# Side-chain choices in a minibinder against Gp248

Target, Gp248: MEQFKIIDKQDKILAFGCILESKNVILEWTSSIKNFSLYDNVEQVKEFVCNDQKDAKFVSLKKTSKEKLSEYFLQRNEDFSGVSGTGVVAKGVILPSGKCVHEWSNSYVQSLNMYPNIKAVEHIHGHEGRTIVKFVE

Starting minibinder: GASHVDIFELELKNKEGKMRTYAVLVFYFGDRAHVAVREIPPGDLDKVVVSKAKPKLPGARNYDFPAPAPDASAEERGKYFAERVEAALQQ

A model of the two together, with the target as the first chain:
Amino acid sequence: MEQFKIIDKQDKILAFGCILESKNVILEWTSSIKNFSLYDNVEQVKEFVCNDQKDAKFVSLKKTSKEKLSEYFLQRNEDFSGVSGTGVVAKGVILPSGKCVHEWSNSYVQSLNMYPNIKAVEHIHGHEGRTIVKFVE
Amino acid sequence: GASHVDIFELELKNKEGKMRTYAVLVFYFGDRAHVAVREIPPGDLDKVVVSKAKPKLPGARNYDFPAPAPDASAEERGKYFAERVEAALQQ
Repeated sequence: MEQFKIIDKQDKILAFGCILESKNVILEWTSSIKNFSLYDNVEQVKEFVCNDQKDAKFVSLKKTSKEKLSEYFLQRNEDFSGVSGTGVVAKGVILPSGKCVHEWSNSYVQSLNMYPNIKAVEHIHGHEGRTIVKFVE
Repeated sequence: GASHVDIFELELKNKEGKMRTYAVLVFYFGDRAHVAVREIPPGDLDKVVVSKAKPKLPGARNYDFPAPAPDASAEERGKYFAERVEAALQQ
């Protein structure tokens, strides 16, 4: 996953965002009103947010950036069928507000789920420890 | 389908004039916005399923408004929908 920020021409941060593995883009604005935006791809972000008529710039965050958001994945630890149920089942990001967004691996319908915090993700999907939240370094 | 989606947490007056917290999902279709609204506990959004097919907010009231100006800032979009949703809630 690739992370970025949107800045104005005074270098003030307007938003933080993440390009997910599906290429869907989730974005959290720094405005006083809590606002998140979802785009189909980074080209839409550039078109709707960063075009020549707007004073906003897209800035990729390097993996060493101190501004990087925490990334997480869900690890399924048991597959009683013994075939294909273990492994990474979802990948996501913790947004600056603490809200979590992830995609499910192998989902036919490419769905994104949003949760109020990482504890909600663990509560809903942990299944008594059979699925565990792990963080990407 | 919608081109993109905004997700707001807004403090709005309900029908009785009391301030409540609402989850407000805005789905953009050209110059129109489909808006799904549900009261929530403050800071406690229920699970939101967001997809290319269209996110749903179970138990939501639905409205249709003109989209705000394409160059509206995040703050301007928030105020735009806050005013219109609050007015709609008075019905």

All structures and mutation effects described here come from computation, not from experiment.

## The binder's strands and the flanking contacts

D6P/I7V may render the binder far less potent than the starting design, which remains the parent sequence. In the parent's first strand, Asp6 hydrogen-bonds to target Ser37, while Ile7 pairs with the backbone of target Phe36 and rests against Phe36 and Met114. The mutant cannot be placed reliably on the target. Proline probably distorts the strand, although its effect is not separated from that of shortening Ile7.

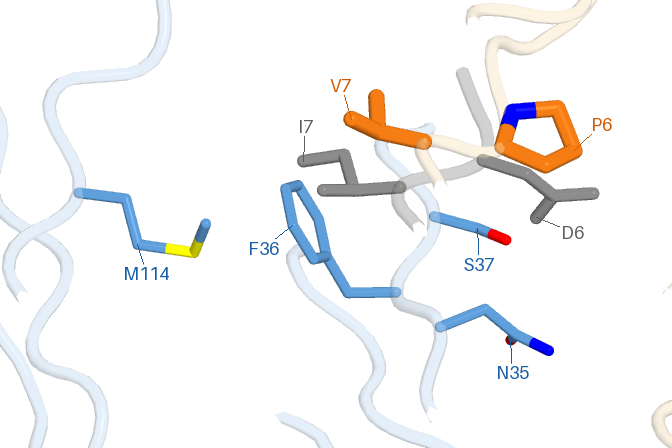
D6P/I7V near target Phe36, Ser37 and Met114, with old side chains gray, new ones orange and target residues blue. These views use one predicted model apiece and draw its polar contacts as dashes; only those that persist from model to model count as bonds in the text.

The binder with V50I/A74L is predicted to underperform the parent sequence. In its fourth strand, Ile50 keeps valine's contact with target Leu38 and backbone pairing with Leu112. In its helix, Leu74 meets target Trp29, as alanine does, and also reaches Asn35. These contacts do not explain the loss, though either site may be crowded.

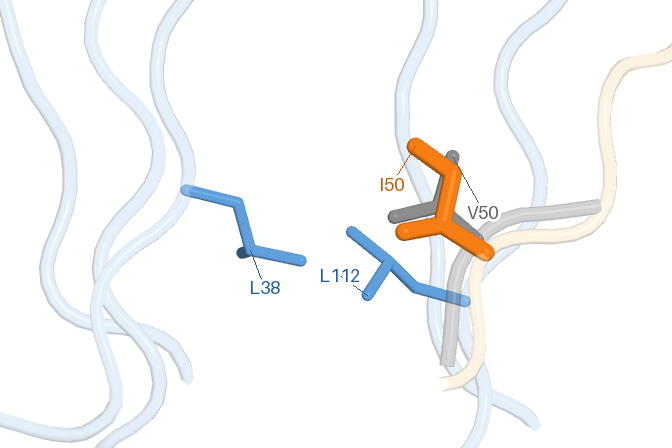
V50I beside target Leu38 and Leu112.

Where V50K/A74G is made, predicted affinity drops sharply, and no dependable bound structure emerges. Lysine would bring a charge against the nonpolar target Leu38, while glycine removes the methyl group lying on target Trp29 and tends to loosen helices. Either could contribute.

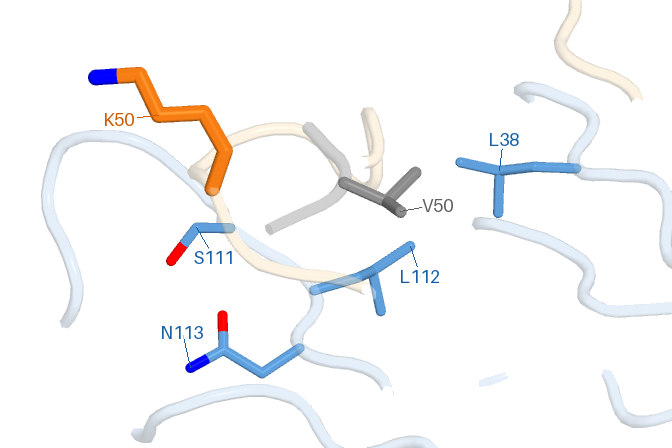
V50K, overlaid on the parent's pose, near target Leu38, Ser111, Leu112 and Asn113.

G1R/D71Y may make the binder far more potent, and this design becomes the parent sequence. Binder Gly1 has no stable partner, whereas Arg1 forms a salt bridge with target Asp40. In a binder loop, Asp71 only grazes target Lys54, whereas Tyr71 lies against it. Both changes are chemically plausible, and this design alone cannot divide the credit.

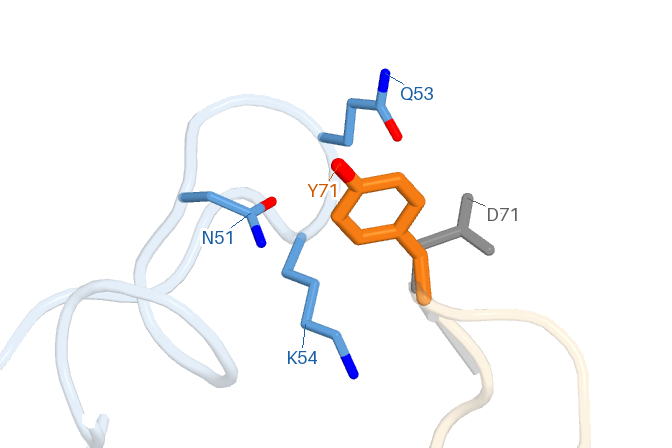
D71Y near target Asn51, Gln53 and Lys54.

The binder with E75N is expected to fall short of the parent sequence. Glu75, in the helix, hydrogen-bonds to the side chain and backbone of target Ser32. Asn75 does so too and adds contacts with target Ser31 and Ile33, while binder Leu45 meets target Lys99. Glutamate's charge or reach may matter more than these additions.

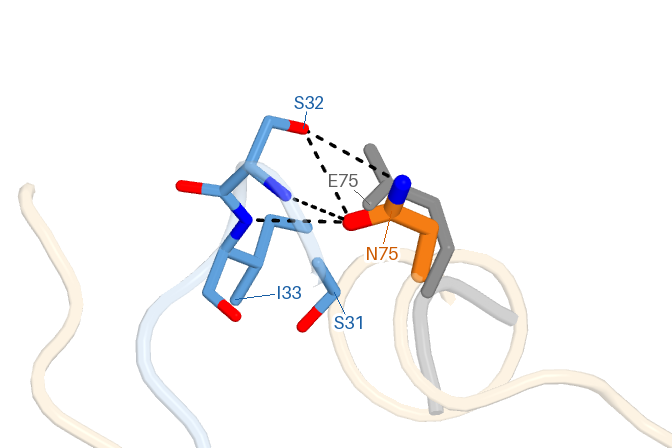
E75N beside target Ser31, Ser32 and Ile33.

## Around the target's Tyr115 and Pro116

Where V48P/Y71N is made, computed affinity is about the same, and the parent sequence is kept. Binder Val48 pairs with the backbone of target Met114. Proline, which lacks an amide hydrogen, loses that pairing but leans on target Asn113 and Tyr115. Binder Asn71 only skims target Lys54, and binder Ala74 gains a backbone hydrogen bond to target Asn35. Gains and losses may cancel.

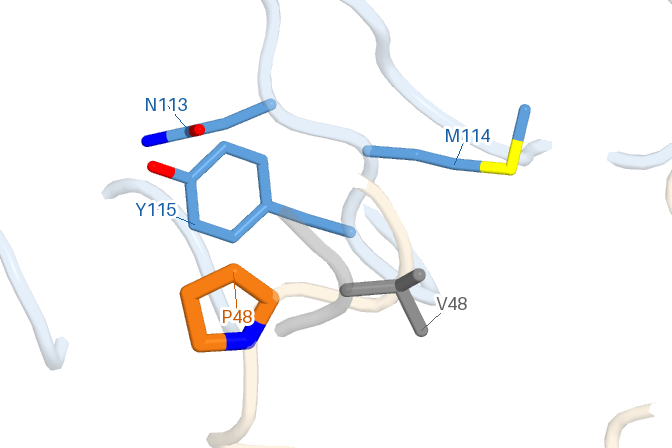
V48P beside target Asn113, Met114 and Tyr115.

D44E may leave the binder less potent than the parent sequence. The loop residue Asp44 brushes target Pro116, whereas Glu44 finds no lasting contact, and binder Lys47 comes away from target Tyr115. Since the charge is unchanged, the extra length may be unsettling the loop.

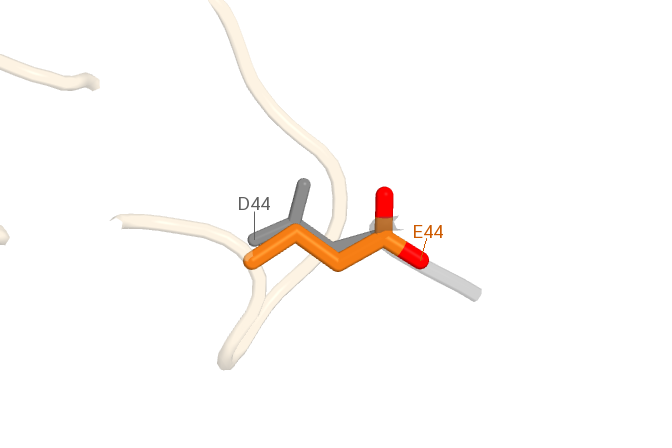
D44E, with the old binder overlaid on the new pose and no target residue near enough to draw.

## Along the target's Asn35 to Asp40 segment

The binder with V5F is predicted to underperform the parent sequence. Phe5 keeps valine's backbone pairing with target Leu38 and adds packing against that residue. The added contact brings no benefit, perhaps because a compact, β-branched side chain suits this strand position better.

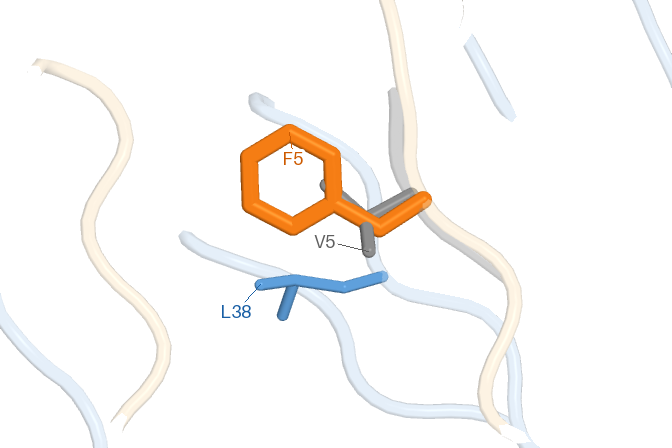
V5F beside target Leu38.

Where A74G is made alone, modelled affinity slips. Binder Gly74 loses alanine's contact with target Trp29 and scarcely reaches Asn35. New hydrogen bonds from binder Ile7 and Arg77 to target Asn35 do not compensate. Alanine's methyl group probably helps by covering the tryptophan, steadying the helix, or both.

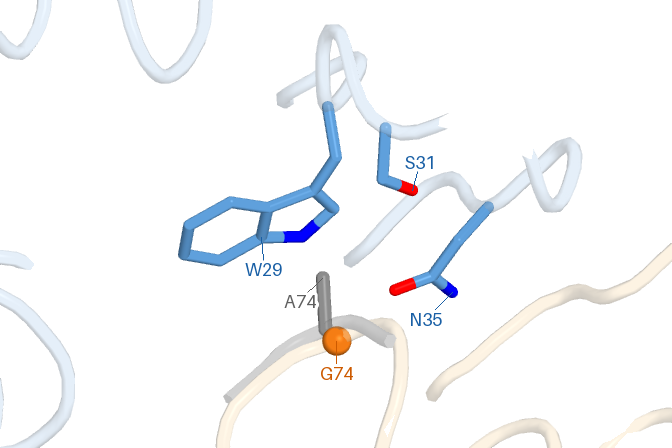
A74G near target Trp29, Ser31 and Asn35.

F8L may render the binder more potent, and it is carried into the parent sequence. Leu8 sits against target Asn35, as Phe8 does, but hydrogen bonds appear elsewhere: binder Ser51 to the backbone of target Gln110, binder Ala74 to target Asn35, and binder Glu75 to target Ser31. The smaller side chain may let the surfaces settle together.

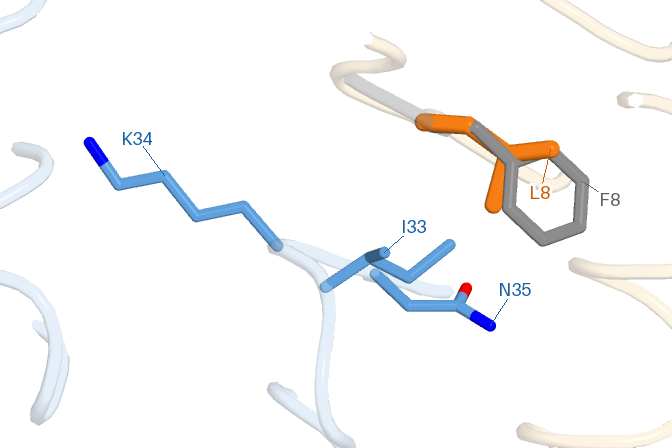
F8L beside target Ile33, Lys34 and Asn35.

The binder with R1Y is predicted to trail the parent sequence by a wide margin. Tyr1 still reaches target Asp40, but a hydrogen bond replaces arginine's salt bridge. This suggests that positive charge opposite the carboxylate matters greatly.

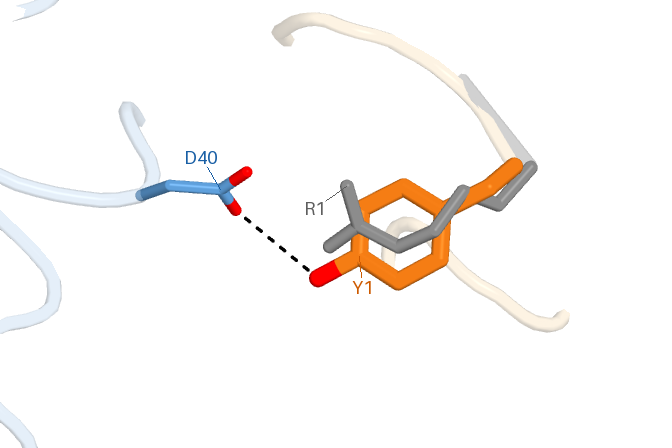
R1Y beside target Asp40.

Where Y71S is made, predicted affinity is roughly preserved, and the parent sequence stands. In this parent, Tyr71 only grazes target Gln53 and Lys54, and Ser71 is similarly marginal against Lys54. The ring appears to contribute little.

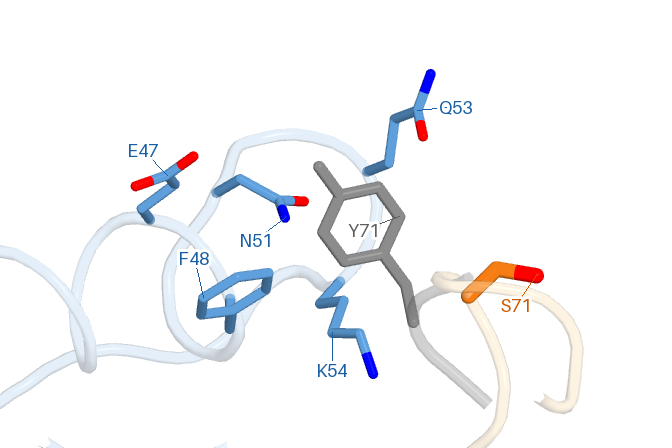
Y71S near target Phe48, Asn51, Gln53 and Lys54.

D6L may make the binder less potent than the parent sequence. Binder Asp6 hydrogen-bonds to target Ser37, whereas Leu6 makes only glancing contact with target Asn35, Phe36 and Ser37. Leucine cannot partner the serine hydroxyl and apparently offers little packing in exchange.

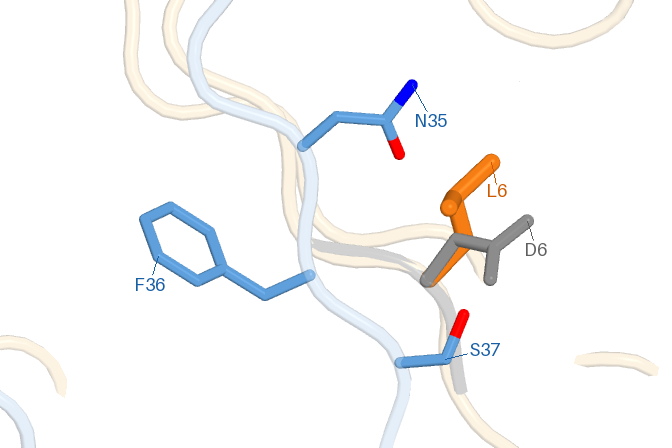
D6L beside target Asn35, Phe36 and Ser37.

## Around the target's Met114 and Lys54

The binder with I7R/A74L is expected to fall far below the parent sequence. Arg7 retains isoleucine's contacts with target Phe36 and Met114, but puts a charge in that nonpolar patch. Binder Leu74 touches target Trp29 and Asn35 without alanine's backbone hydrogen bond. Other contacts shift: binder Leu8 moves from target Asn35 to Ile33, binder Val50 moves from target Leu38 to Phe36, and binder Ser51 releases target Gln110. Burying a charge is a likely cost, but neither mutation is isolated.

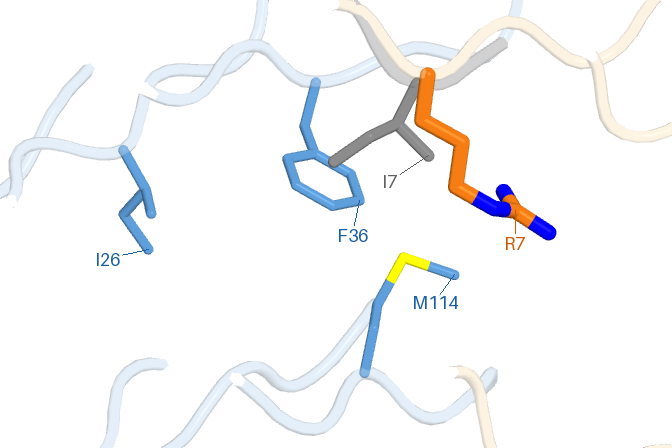
I7R near target Ile26, Phe36 and Met114.

Where K47P is made, computed affinity climbs, and the mutation joins the parent sequence. Binder Lys47 rests on target Tyr115, while Pro47 covers both Tyr115 and Asn113. Binder Tyr71 also gains a hydrogen bond to target Gln53. Proline here lies in a loop just before the fourth strand, where its rigidity may help set up the pairing.

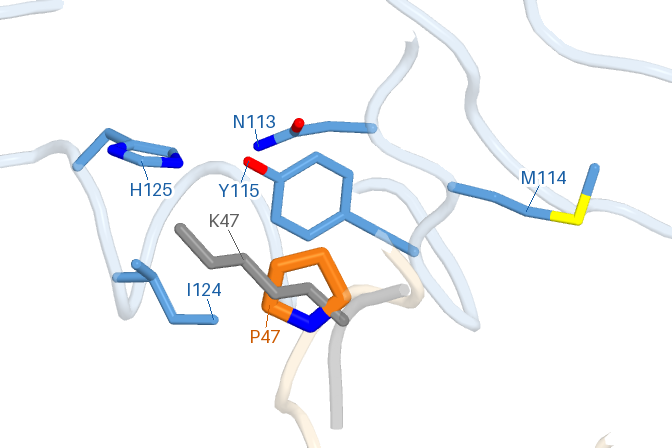
K47P near target Asn113, Met114 and Tyr115.

Y71R may leave the binder about as potent as the parent sequence, and it is not adopted. Tyr71 now hydrogen-bonds to target Gln53 and lies against Gln53 and Lys54, while Arg71 merely brushes them. Those contacts seem dispensable.

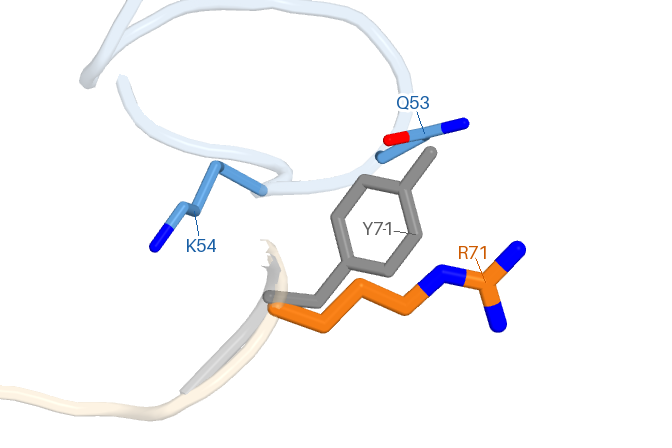
Y71R beside target Gln53 and Lys54.

The binder with V50W is predicted to underperform the parent sequence. Trp50 keeps the backbone pairing with target Leu112 and extends its packing from Leu38 to Leu112 and Met114. However, binder Ile7 loses target Met114 and binder Pro47 loses target Asn113, suggesting that the large ring displaces its neighbours.

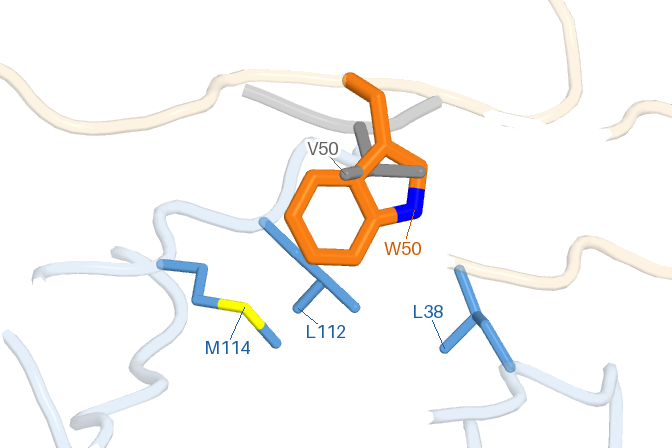
V50W among target Leu38, Leu112 and Met114.

Where Y71D is made, modelled affinity holds about level, and the parent sequence keeps tyrosine. Asp71 gives up the contacts with target Gln53 and only skims Lys54. Because this restores the starting residue at no clear cost, the earlier gain from G1R/D71Y probably comes mainly from Arg1.

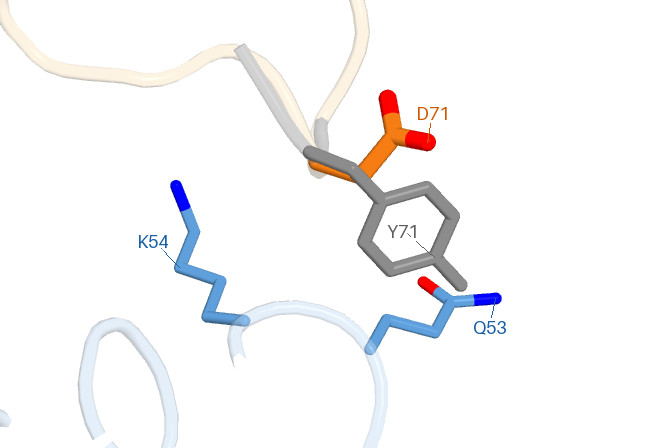
Y71D beside target Gln53 and Lys54.

V48A may render the binder far less potent than the parent sequence. Ala48 still pairs with the backbone of target Met114, but binder Ser51 loses target Gln110 and binder Tyr71 loses target Gln53. The local contacts do not explain so large a drop. Alanine favors strands less than valine does and may loosen this segment.

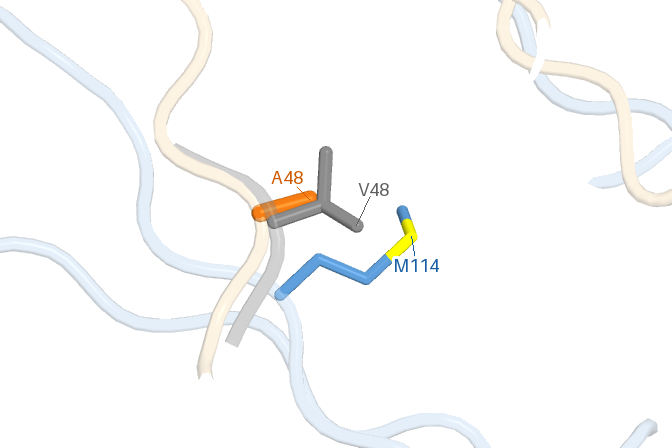
V48A beside target Met114.

## The whole interface

The best design of the series carries G1R/F8L/K47P/D71Y and is predicted to bind far better than the starting design.

Its sequence: RASHVDILELELKNKEGKMRTYAVLVFYFGDRAHVAVREIPPGDLDPVVVSKAKPKLPGARNYDFPAPAPYASAEERGKYFAERVEAALQQ

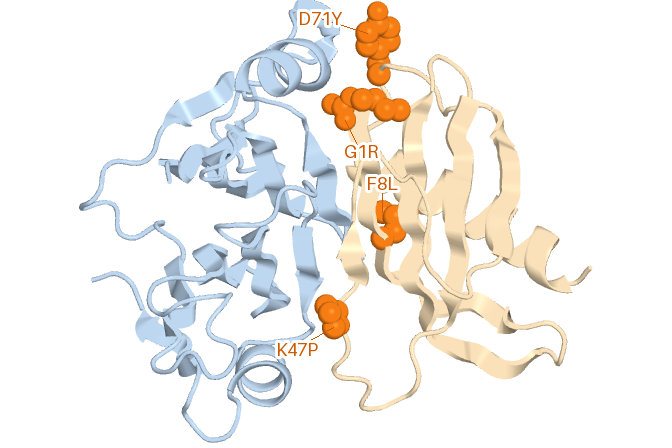
The final complex, with the target pale blue, the binder pale orange and side chains that differ from the start as orange spheres.

The predictions favor a binder that pairs its backbone with Gp248 along two strands: binder Val5, Ile7 and Glu9 with target Leu38, Phe36 and Lys34, and binder Val48 and Val50 with target Met114 and Leu112. Moderately sized nonpolar side chains do best here, with valine at binder positions 5, 48 and 50, isoleucine at 7 and leucine at 8. Proline suits loop position 47, and alanine at 74 fits against target Trp29.

Among the binder's polar positions, the predictions favor arginine at 1 for target Asp40, aspartate at 6 for target Ser37 and glutamate at 75 for target Ser31 and Ser32. Position 71 tolerates varied size and charge. They disfavor large rings at 5 and 50, shrinking Val48 to alanine or Ala74 to glycine, lengthening Asp44, and removing the charge at 1, 6 or 75. On the weaker evidence of paired mutations, they also argue against proline at 6, leucine at 74 and positive charge at 7 or 50.